Side-chain replacements in a nanobody designed against a cAMP phosphodiesterase

The target was a cAMP phosphodiesterase from Synechococcales, possibly a single domain of it: MRWFGWVVAAPMALGLSSAVQAQQAQKEPATDQQLFLYQGMGANVTCNLVLQGVPFTKAFPAAVNMVSGAIAFGHDSTIIQSGKPVKLDPQQLQNGAAIGIAGSVSNSCGKEFKGADKTEIDKLTAQIKQSIQAAPKP

The starting nanobody, numbered sequentially along its chain, was: QVQLVESGGGLVQPGGSLRLSCVDSRSNLNLYAKNWYRQAPGKERELVAALFQDGSKDYADSVKGRFTISRDNAKNTVYLQMRDLKPEDTAVYYCNLMRAFLLESGPWGQGTQVTVSS

Here is the predicted structure of the unmutated complex.
């Protein structure tokens, strides 16, 4: 009885595992063009939600998660940096998506933000600039 | 590999003007903070101007009102327009791009020499 289960499962599992592994191994690193597209999509969603009355503090994290997810699942968390693939950890994905979306929103619909939404985008933008300027220099 | 090429330096009299250029044809400049640094002999490299991803700019106090950072995305070029140059502006000027995802500067180029003779 147990030898039936082992024989059948082993061939099918190896075949299925090989096909899934090969397909996942073909994911390509995200290019600058793709990253700019994702950033623009995140900014567009944020802008449209805020214009419809969703607070920026709710719209923005959702857009960040969308862009982070696109890179994580579409590109195995990998981008091209200086011509070489670099795999990002989850915090780097979140931070990079946030910086890119916040920059695009600030340079577009964010100029028309009022009240709490304006306060929050201005605070976030100031924090991002400080982080960029504090980053290690060679 | 990615390499930044600075140009537009030279010898100029006090009060003169120069426009520096920095080219990287492989990069999408919208993904980077764009920076100009300078290094005078015997001094540490200092930030002169920054152009952030949101389009905002920041300048060292010593150059505010005299220097302007800008970009041309069609040419993948970052500019530093320098006006009312002073002898203390004499330095090698370097362009640098910083990507958000890694918060690391890329490699430095050779720079471009600016000399303001008194």
């Amino acid at each position: 009885m147990r030898w039936f289960g082992w024989v059948v499962a082993a061939p099918m599992a190896l075949g299925l595992s090989s096909a899934v592994q090969a397909q996942q191994a073909q994911k390509e690193p995200a290019t600058d063009q793709q990253l700019f597209l994702y950033q623009g999509m995140g900014a567009n969603v944020t802008c449209n939600l805020v214009l419809q009355g969703v607070p920026f503090t709710k719209a923005f994290p959702a857009a960040v998660n969308m862009v982070s997810g696109a890179i994580a699942f579409g590109h195995d968390s990998t981008i091209i940096q200086s011509g070489k693939p670099v795999k990002l950890d989850p915090q780097q994905l979140q931070n990079g998506a946030a910086i890119g979306i916040a920059g695009s929103v600030s340079n577009s619909c964010g100029k028309e933000f009022k009240g709490a939404d304006k306060t929050e985008i201005d605070k976030l933008t100031a924090q991002i600039k400080q982080s960029i300027q504090a980053a290690p220099k060679p | 590999q990615v390499q930044l090429v600075e140009s537009g330096g030279g010898l100029v009299q006090p009060g003169g003007s120069l426009r520096l250029s920095c080219v990287d044809s492989r990069s999408n400049l919208n993904l980077y903070a764009k920076n100009w640094y300078r290094q005078a002999p015997g001094k540490e490299r200092e930030l002169v101007a920054a152009l952030f991803q949101d389009g905002s700019k920041d300048y060292a106090d010593s150059v505010k009102g005299r220097f302007t950072i800008s970009r041309d995305n069609a040419k993948n070029t970052v500019y530093l327009q320098m006006r009312d140059l002073k002898p203390e502006d004499t330095a090698v000027y370097y362009c640098n791009l910083m990507r958000a995802f890694l918060l690391e500067s890329g490699p430095w180029g050779q720079g471009t020499q600016v000399t303001v003779s008194s």

Every structure and binding outcome described here was computed, and none was measured.

The first candidate carried Y32→R + M98→L. Were the binder to take on this pair, the predicted result would be a large loss of binding. In the parent sequence, Y32 of CDR1 hydrogen-bonded to the target's D32, and M98 of CDR3 lay against the target's I132 and A135. The candidate had no reliable pose, so neither replacement could be singled out, and the starting design remained the parent.

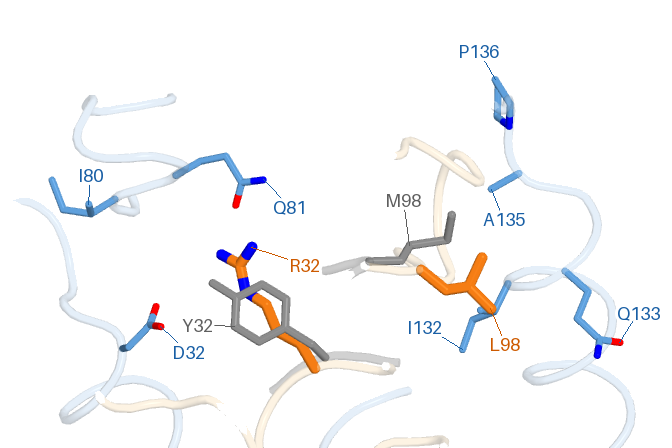
Y32→R + M98→L, laid onto the earlier pose near target D32, I132 and A135, with old side chains gray, new ones orange and target residues blue. Dashes in these pictures mark polar contacts in a single prediction; a bond that most other predictions lack is treated as absent in the text.

In silico, L31→S lowered affinity for the target sharply. The CDR1 leucine had rested on the target's helical residues D32, L35 and F36, and without it the nanobody could not be placed with confidence. Serine was probably too short and polar to cover this largely hydrophobic patch. Leucine was kept.

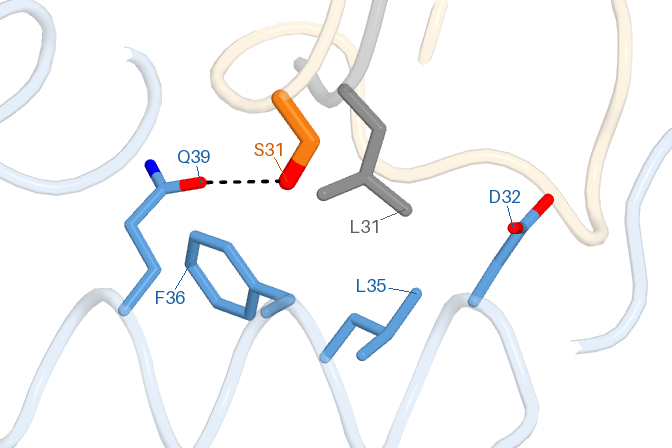
L31→S beside target D32, L35, F36 and Q39.

It seemed that G106→T, in CDR3, left predicted affinity higher. Glycine had made no stable contact, and threonine only grazed the target's P138, too little to explain the gain. A β-branched residue may have limited the loop's flexibility. This candidate became the parent sequence.

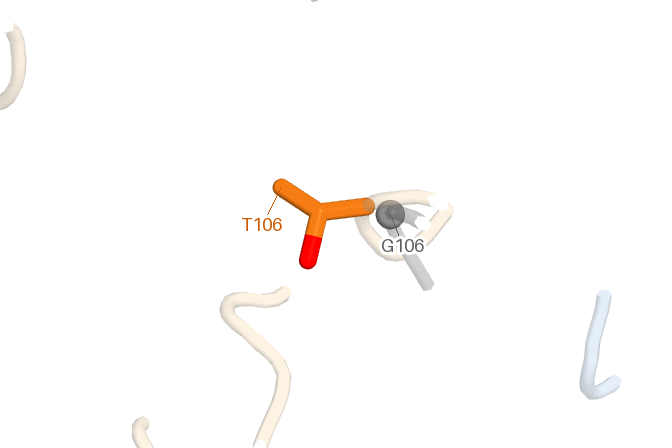
G106→T, with no target residue near enough to be drawn.

With R99→N + F101→Y, both in CDR3, the modelled result was an improvement in binding. Arginine had formed a salt bridge with the target's D32, leaned on its I79 and Q81, and hydrogen-bonded to Q81; asparagine retained only that hydrogen bond. Tyrosine occupied the same hydrophobic pocket as phenylalanine, lined by the target's L35, I71, I79, L88, L93, G96 and A97. Elsewhere, the binder's L102 reached target I79, and its D58 replaced D54 and S56 as the partner of target K129. The contacts did not reveal which replacement helped, and both were carried forward.

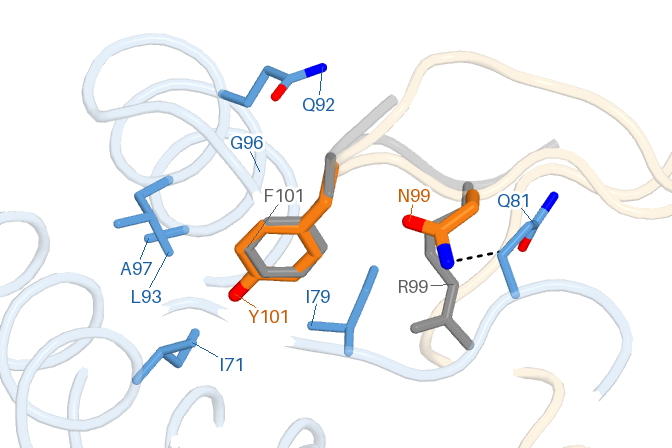
R99→N + F101→Y among target I71, I79, Q81, L93, G96 and A97.

In silico, L31→S also lowered the affinity of this new parent. This time a pose was obtained, in which serine merely brushed the target's L35, F36 and Q39, and the binder's N28 lost its backbone hydrogen bond to target D32. CDR2 gained hydrogen bonds to target N107 and K129 but lost its salt bridge. Those polar contacts apparently could not make up for the leucine's packing, and the replacement was dropped.

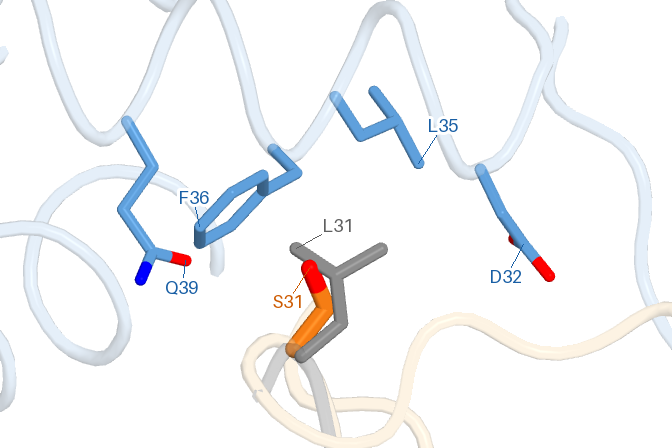
L31→S in the newer parent, facing target D32, L35, F36 and Q39.

It appeared that N30→S left computed affinity about where it was. Both residues lay against the target's F36, suggesting that this CDR1 contact did not depend on asparagine's amide. The parent sequence was unchanged.

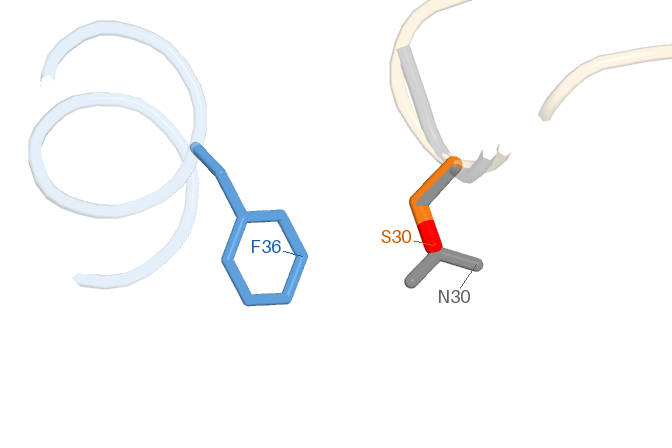
N30→S next to target F36.

Were the binder to adopt F52→G, a loss of binding would be expected. The CDR2 ring had covered K129, I132 and Q133 on a target helix, whereas glycine made no lasting contact, and the hydrogen bond from the binder's D58 to target Q133 also disappeared. The ring, which was retained, probably both buried this surface and steadied the neighboring polar contact.

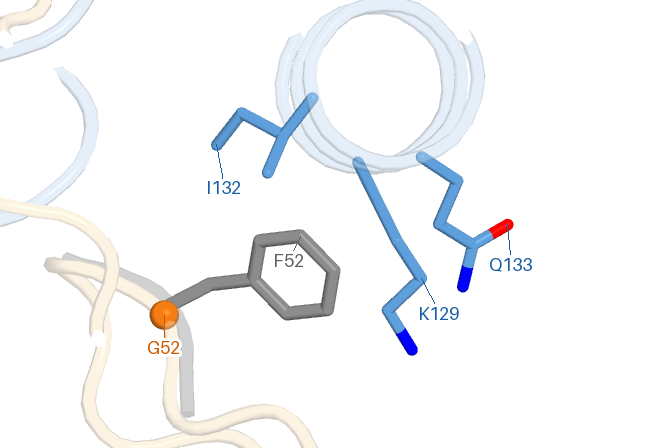
F52→G opposite target K129, I132 and Q133.

In silico, the reversion Y101→F did not appreciably alter affinity. Phenylalanine touched the same pocket residues, although the binder's L102 withdrew from target I79 and its S56 took over from D58 at target K129. The hydroxyl therefore looked dispensable, which pointed to R99→N as the likelier source of the earlier gain despite the salt bridge it gave up. Tyrosine stayed in the parent.

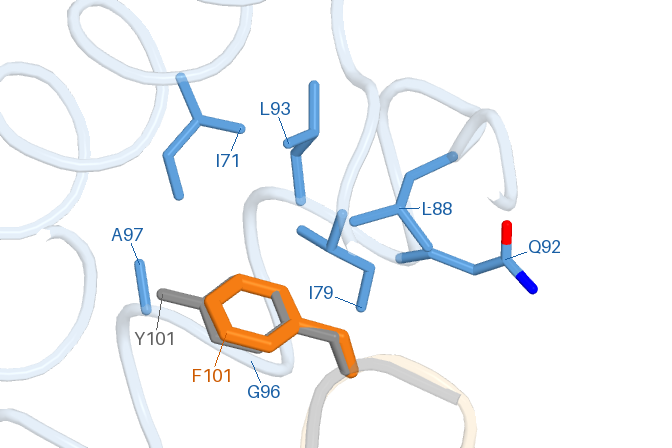
Y101→F among target I71, I79, L88, L93, G96 and A97.

It seemed that Y101→K left predicted affinity far lower. The pocket that had accepted either aromatic ring was now offered a flexible, charged chain, and no dependable pose emerged. Burying a charge among the target's leucines and isoleucines, while forfeiting the ring's packing, was presumably too costly. The candidate was discarded.

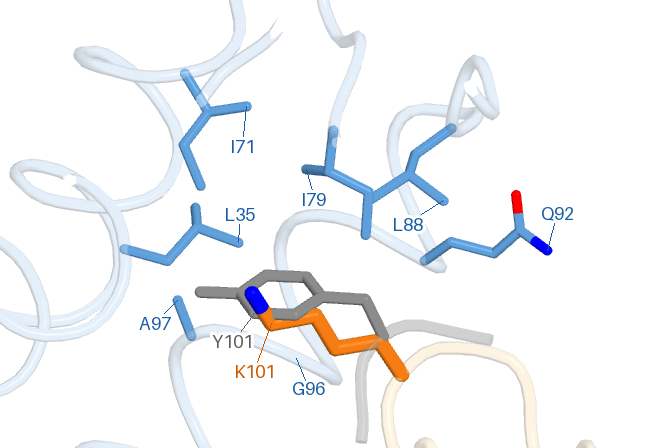
Y101→K near target L35, I71, I79, L88, G96 and A97.

For N30→R + L31→S + D58→I, the computed result was a large loss of binding. Arginine left the target's F36 for a salt bridge with its D32, serine held no contact, and the binder's N28 and Y32 lost their hydrogen bonds to that aspartate. In CDR2, isoleucine rested on target Q133, where D58 had made a hydrogen bond alongside its salt bridge to target K129. L31→S was the natural suspect, having been unfavorable alone, but the three could not be separated here. The parent stood.

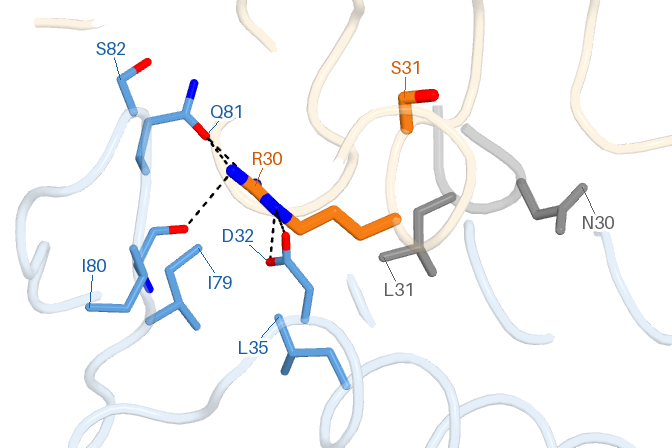
N30→R + L31→S near target D32, L35, I79 and Q81, with the old binder laid onto the new pose.

In silico, S27→Y + Y32→K + Q53→L reduced affinity. In CDR1, position 27 went from skimming the target's D32 to hydrogen-bonding with its S82, and lysine formed a salt bridge with target D32 in place of Y32's hydrogen bond and packing. In CDR2, leucine met target I99 as glutamine had, while D58 lost its salt bridge to target K129. Both candidates with a positive charge at binder position 32 had now fared worse, hinting that tyrosine suited it better, although neither tested that alone. None of the three was kept.

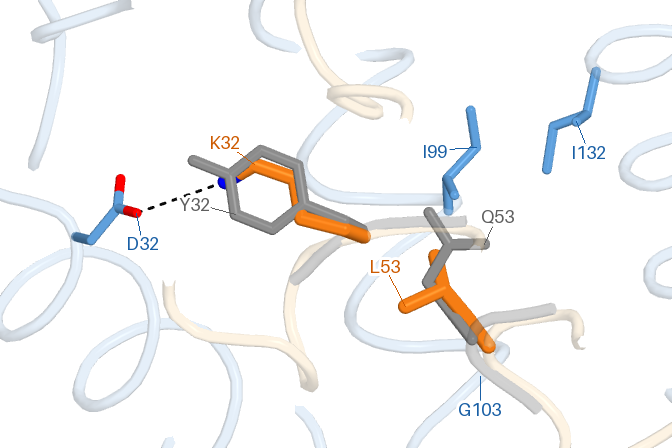
Y32→K + Q53→L near target D32, I99, G103 and I132.

It appeared that F52→Y left modelled affinity essentially the same. Tyrosine preserved the packing on the target's K129, I132 and Q133 and added a hydrogen bond to Q133. Such a bond may gain little when it merely replaces one with water. Read alongside F52→G, this suggested that the ring was what mattered, and phenylalanine remained.

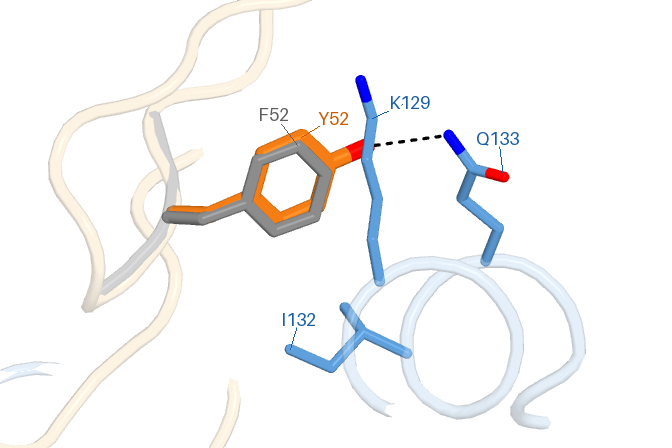
F52→Y against target K129, I132 and Q133.

Were the binder to take on D54→P, binding would be predicted to weaken. The CDR2 aspartate had only lightly touched the target's G103, S106, N107 and T125, whereas proline packed against G103, S106 and T125. The closer contact did not account for the result; proline may have strained the turn, or a negative charge near target K129 may have been missed. Aspartate was retained.

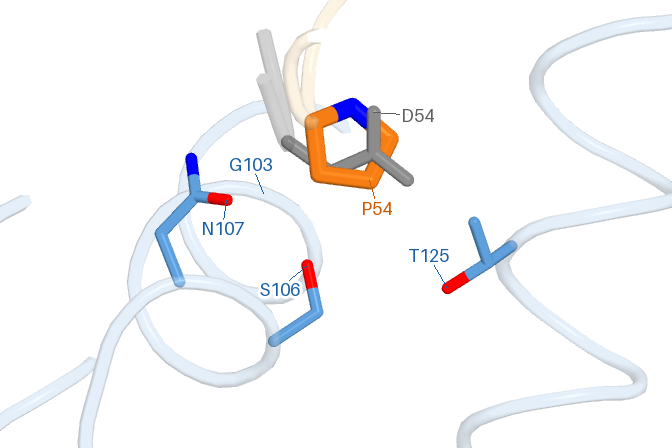
D54→P beside target G103, S106, N107 and T125.

In silico, L29→P + S56→G decreased affinity. Neither leucine nor proline at position 29 in CDR1 engaged the target, and both serine and glycine at 56 in CDR2 only grazed its K129. The losses lay elsewhere: the binder's N28 gave up its backbone hydrogen bond to target D32, L31 left target F36, and Y101 left target I79. Proline and glycine both change backbone preferences, so altered loop shape was a plausible cause. The parent was kept.

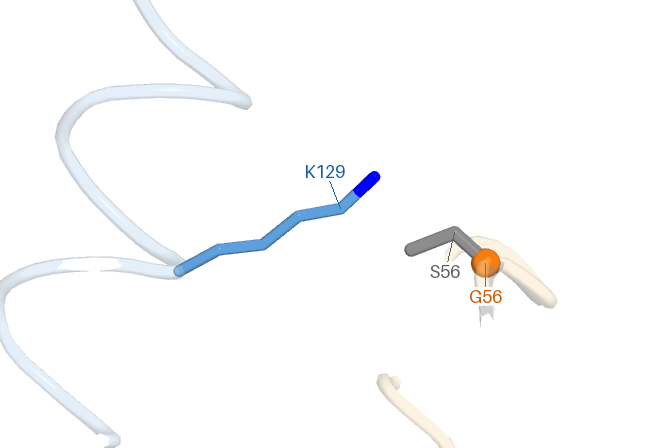
S56→G near target K129.

It seemed that N30→R + D58→I + A100→P left predicted affinity higher. Arginine lay on the target's F36, as asparagine had, and the CDR3 proline kept alanine's contact with target I99. Isoleucine exchanged D58's polar bonds for packing on target Q133, while the binder's D54 and S56 resumed their salt bridge and hydrogen bond to target K129. Proline may have stiffened the loop beside Y101, though no replacement was isolated. The first two had also appeared in a much poorer candidate, which strengthened the case against L31→S there. All three entered the parent sequence.

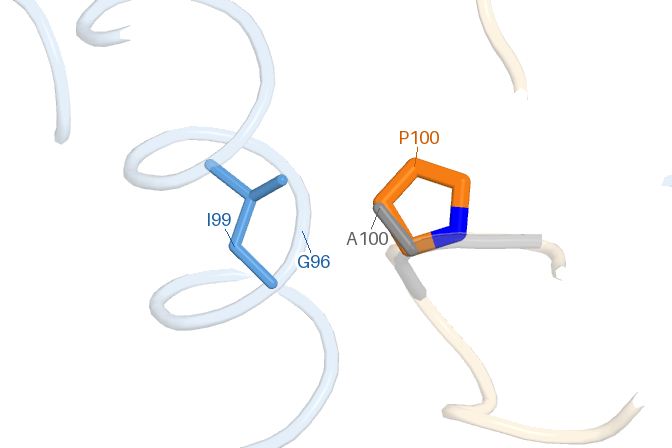
A100→P beside target G96 and I99.

With L29→P + S56→G + M98→F, the expected result was a loss of binding. Phenylalanine added target S131 to methionine's contacts with I132 and A135, proline reached target F36, and the binder's L47 and P100 gained packing. However, glycine could not keep serine's hydrogen bond to target K129, the binder's N28 again lost its bond to target D32, and R30 and F52 slipped off target F36 and Q133, respectively. Since L29→P + S56→G had already been unfavorable, the effect of M98→F remained uncertain. The candidate was set aside.

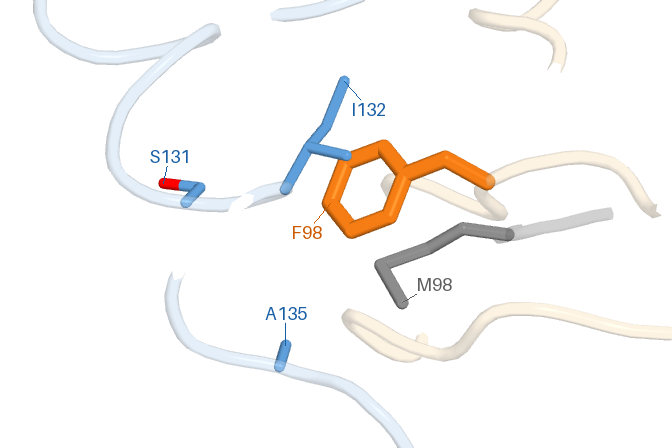
M98→F against target S131, I132 and A135.

The best design carried N30→R + D58→I + R99→N + A100→P + F101→Y + G106→T. It had a confidently modelled interface and was predicted to bind far better than the start: QVQLVESGGGLVQPGGSLRLSCVDSRSNLRLYAKNWYRQAPGKERELVAALFQDGSKIYADSVKGRFTISRDNAKNTVYLQMRDLKPEDTAVYYCNLMNPYLLESTPWGQGTQVTVSS

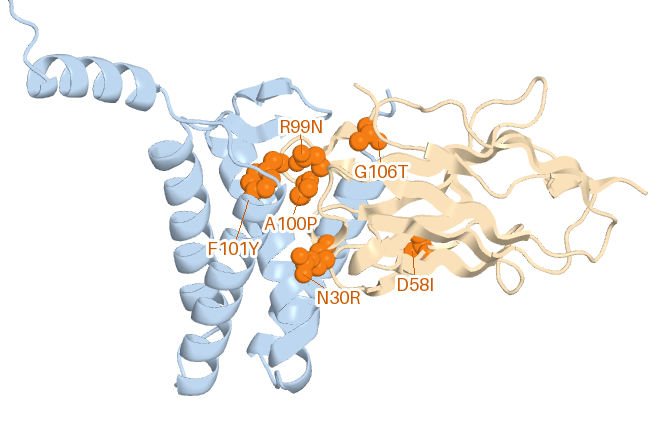
The whole final complex, with the target pale blue, the binder pale orange and side chains that differ from the start shown as orange spheres.

The predictions favored a binder built around three nonpolar anchors. Position 101 needed an aromatic ring, phenylalanine or tyrosine, in the pocket formed by the target's L35, I71, I79, L88 and L93, with the binder's L102 packed alongside. Position 31 needed leucine's hydrophobic bulk against target L35 and F36, and position 52 needed either ring over target K129, I132 and Q133. Around these, the best design used N28 and Y32 to hold target D32, D54 and S56 to hold target K129, N99 to bond with target Q81, and M98 to cover target I132. Binder position 30 was permissive, threonine was favored over glycine at 106, and I58 and P100 were supported only in combination.

The predictions argued against serine at binder position 31, glycine at 52, lysine at 101, proline at 54 and the pairing of P29 with G56, and less firmly against a positive charge at 32. An added salt bridge or hydrogen bond was no assurance of better predicted binding to this target; preserving the anchors, and probably the shape of the loops that presented them, counted for more.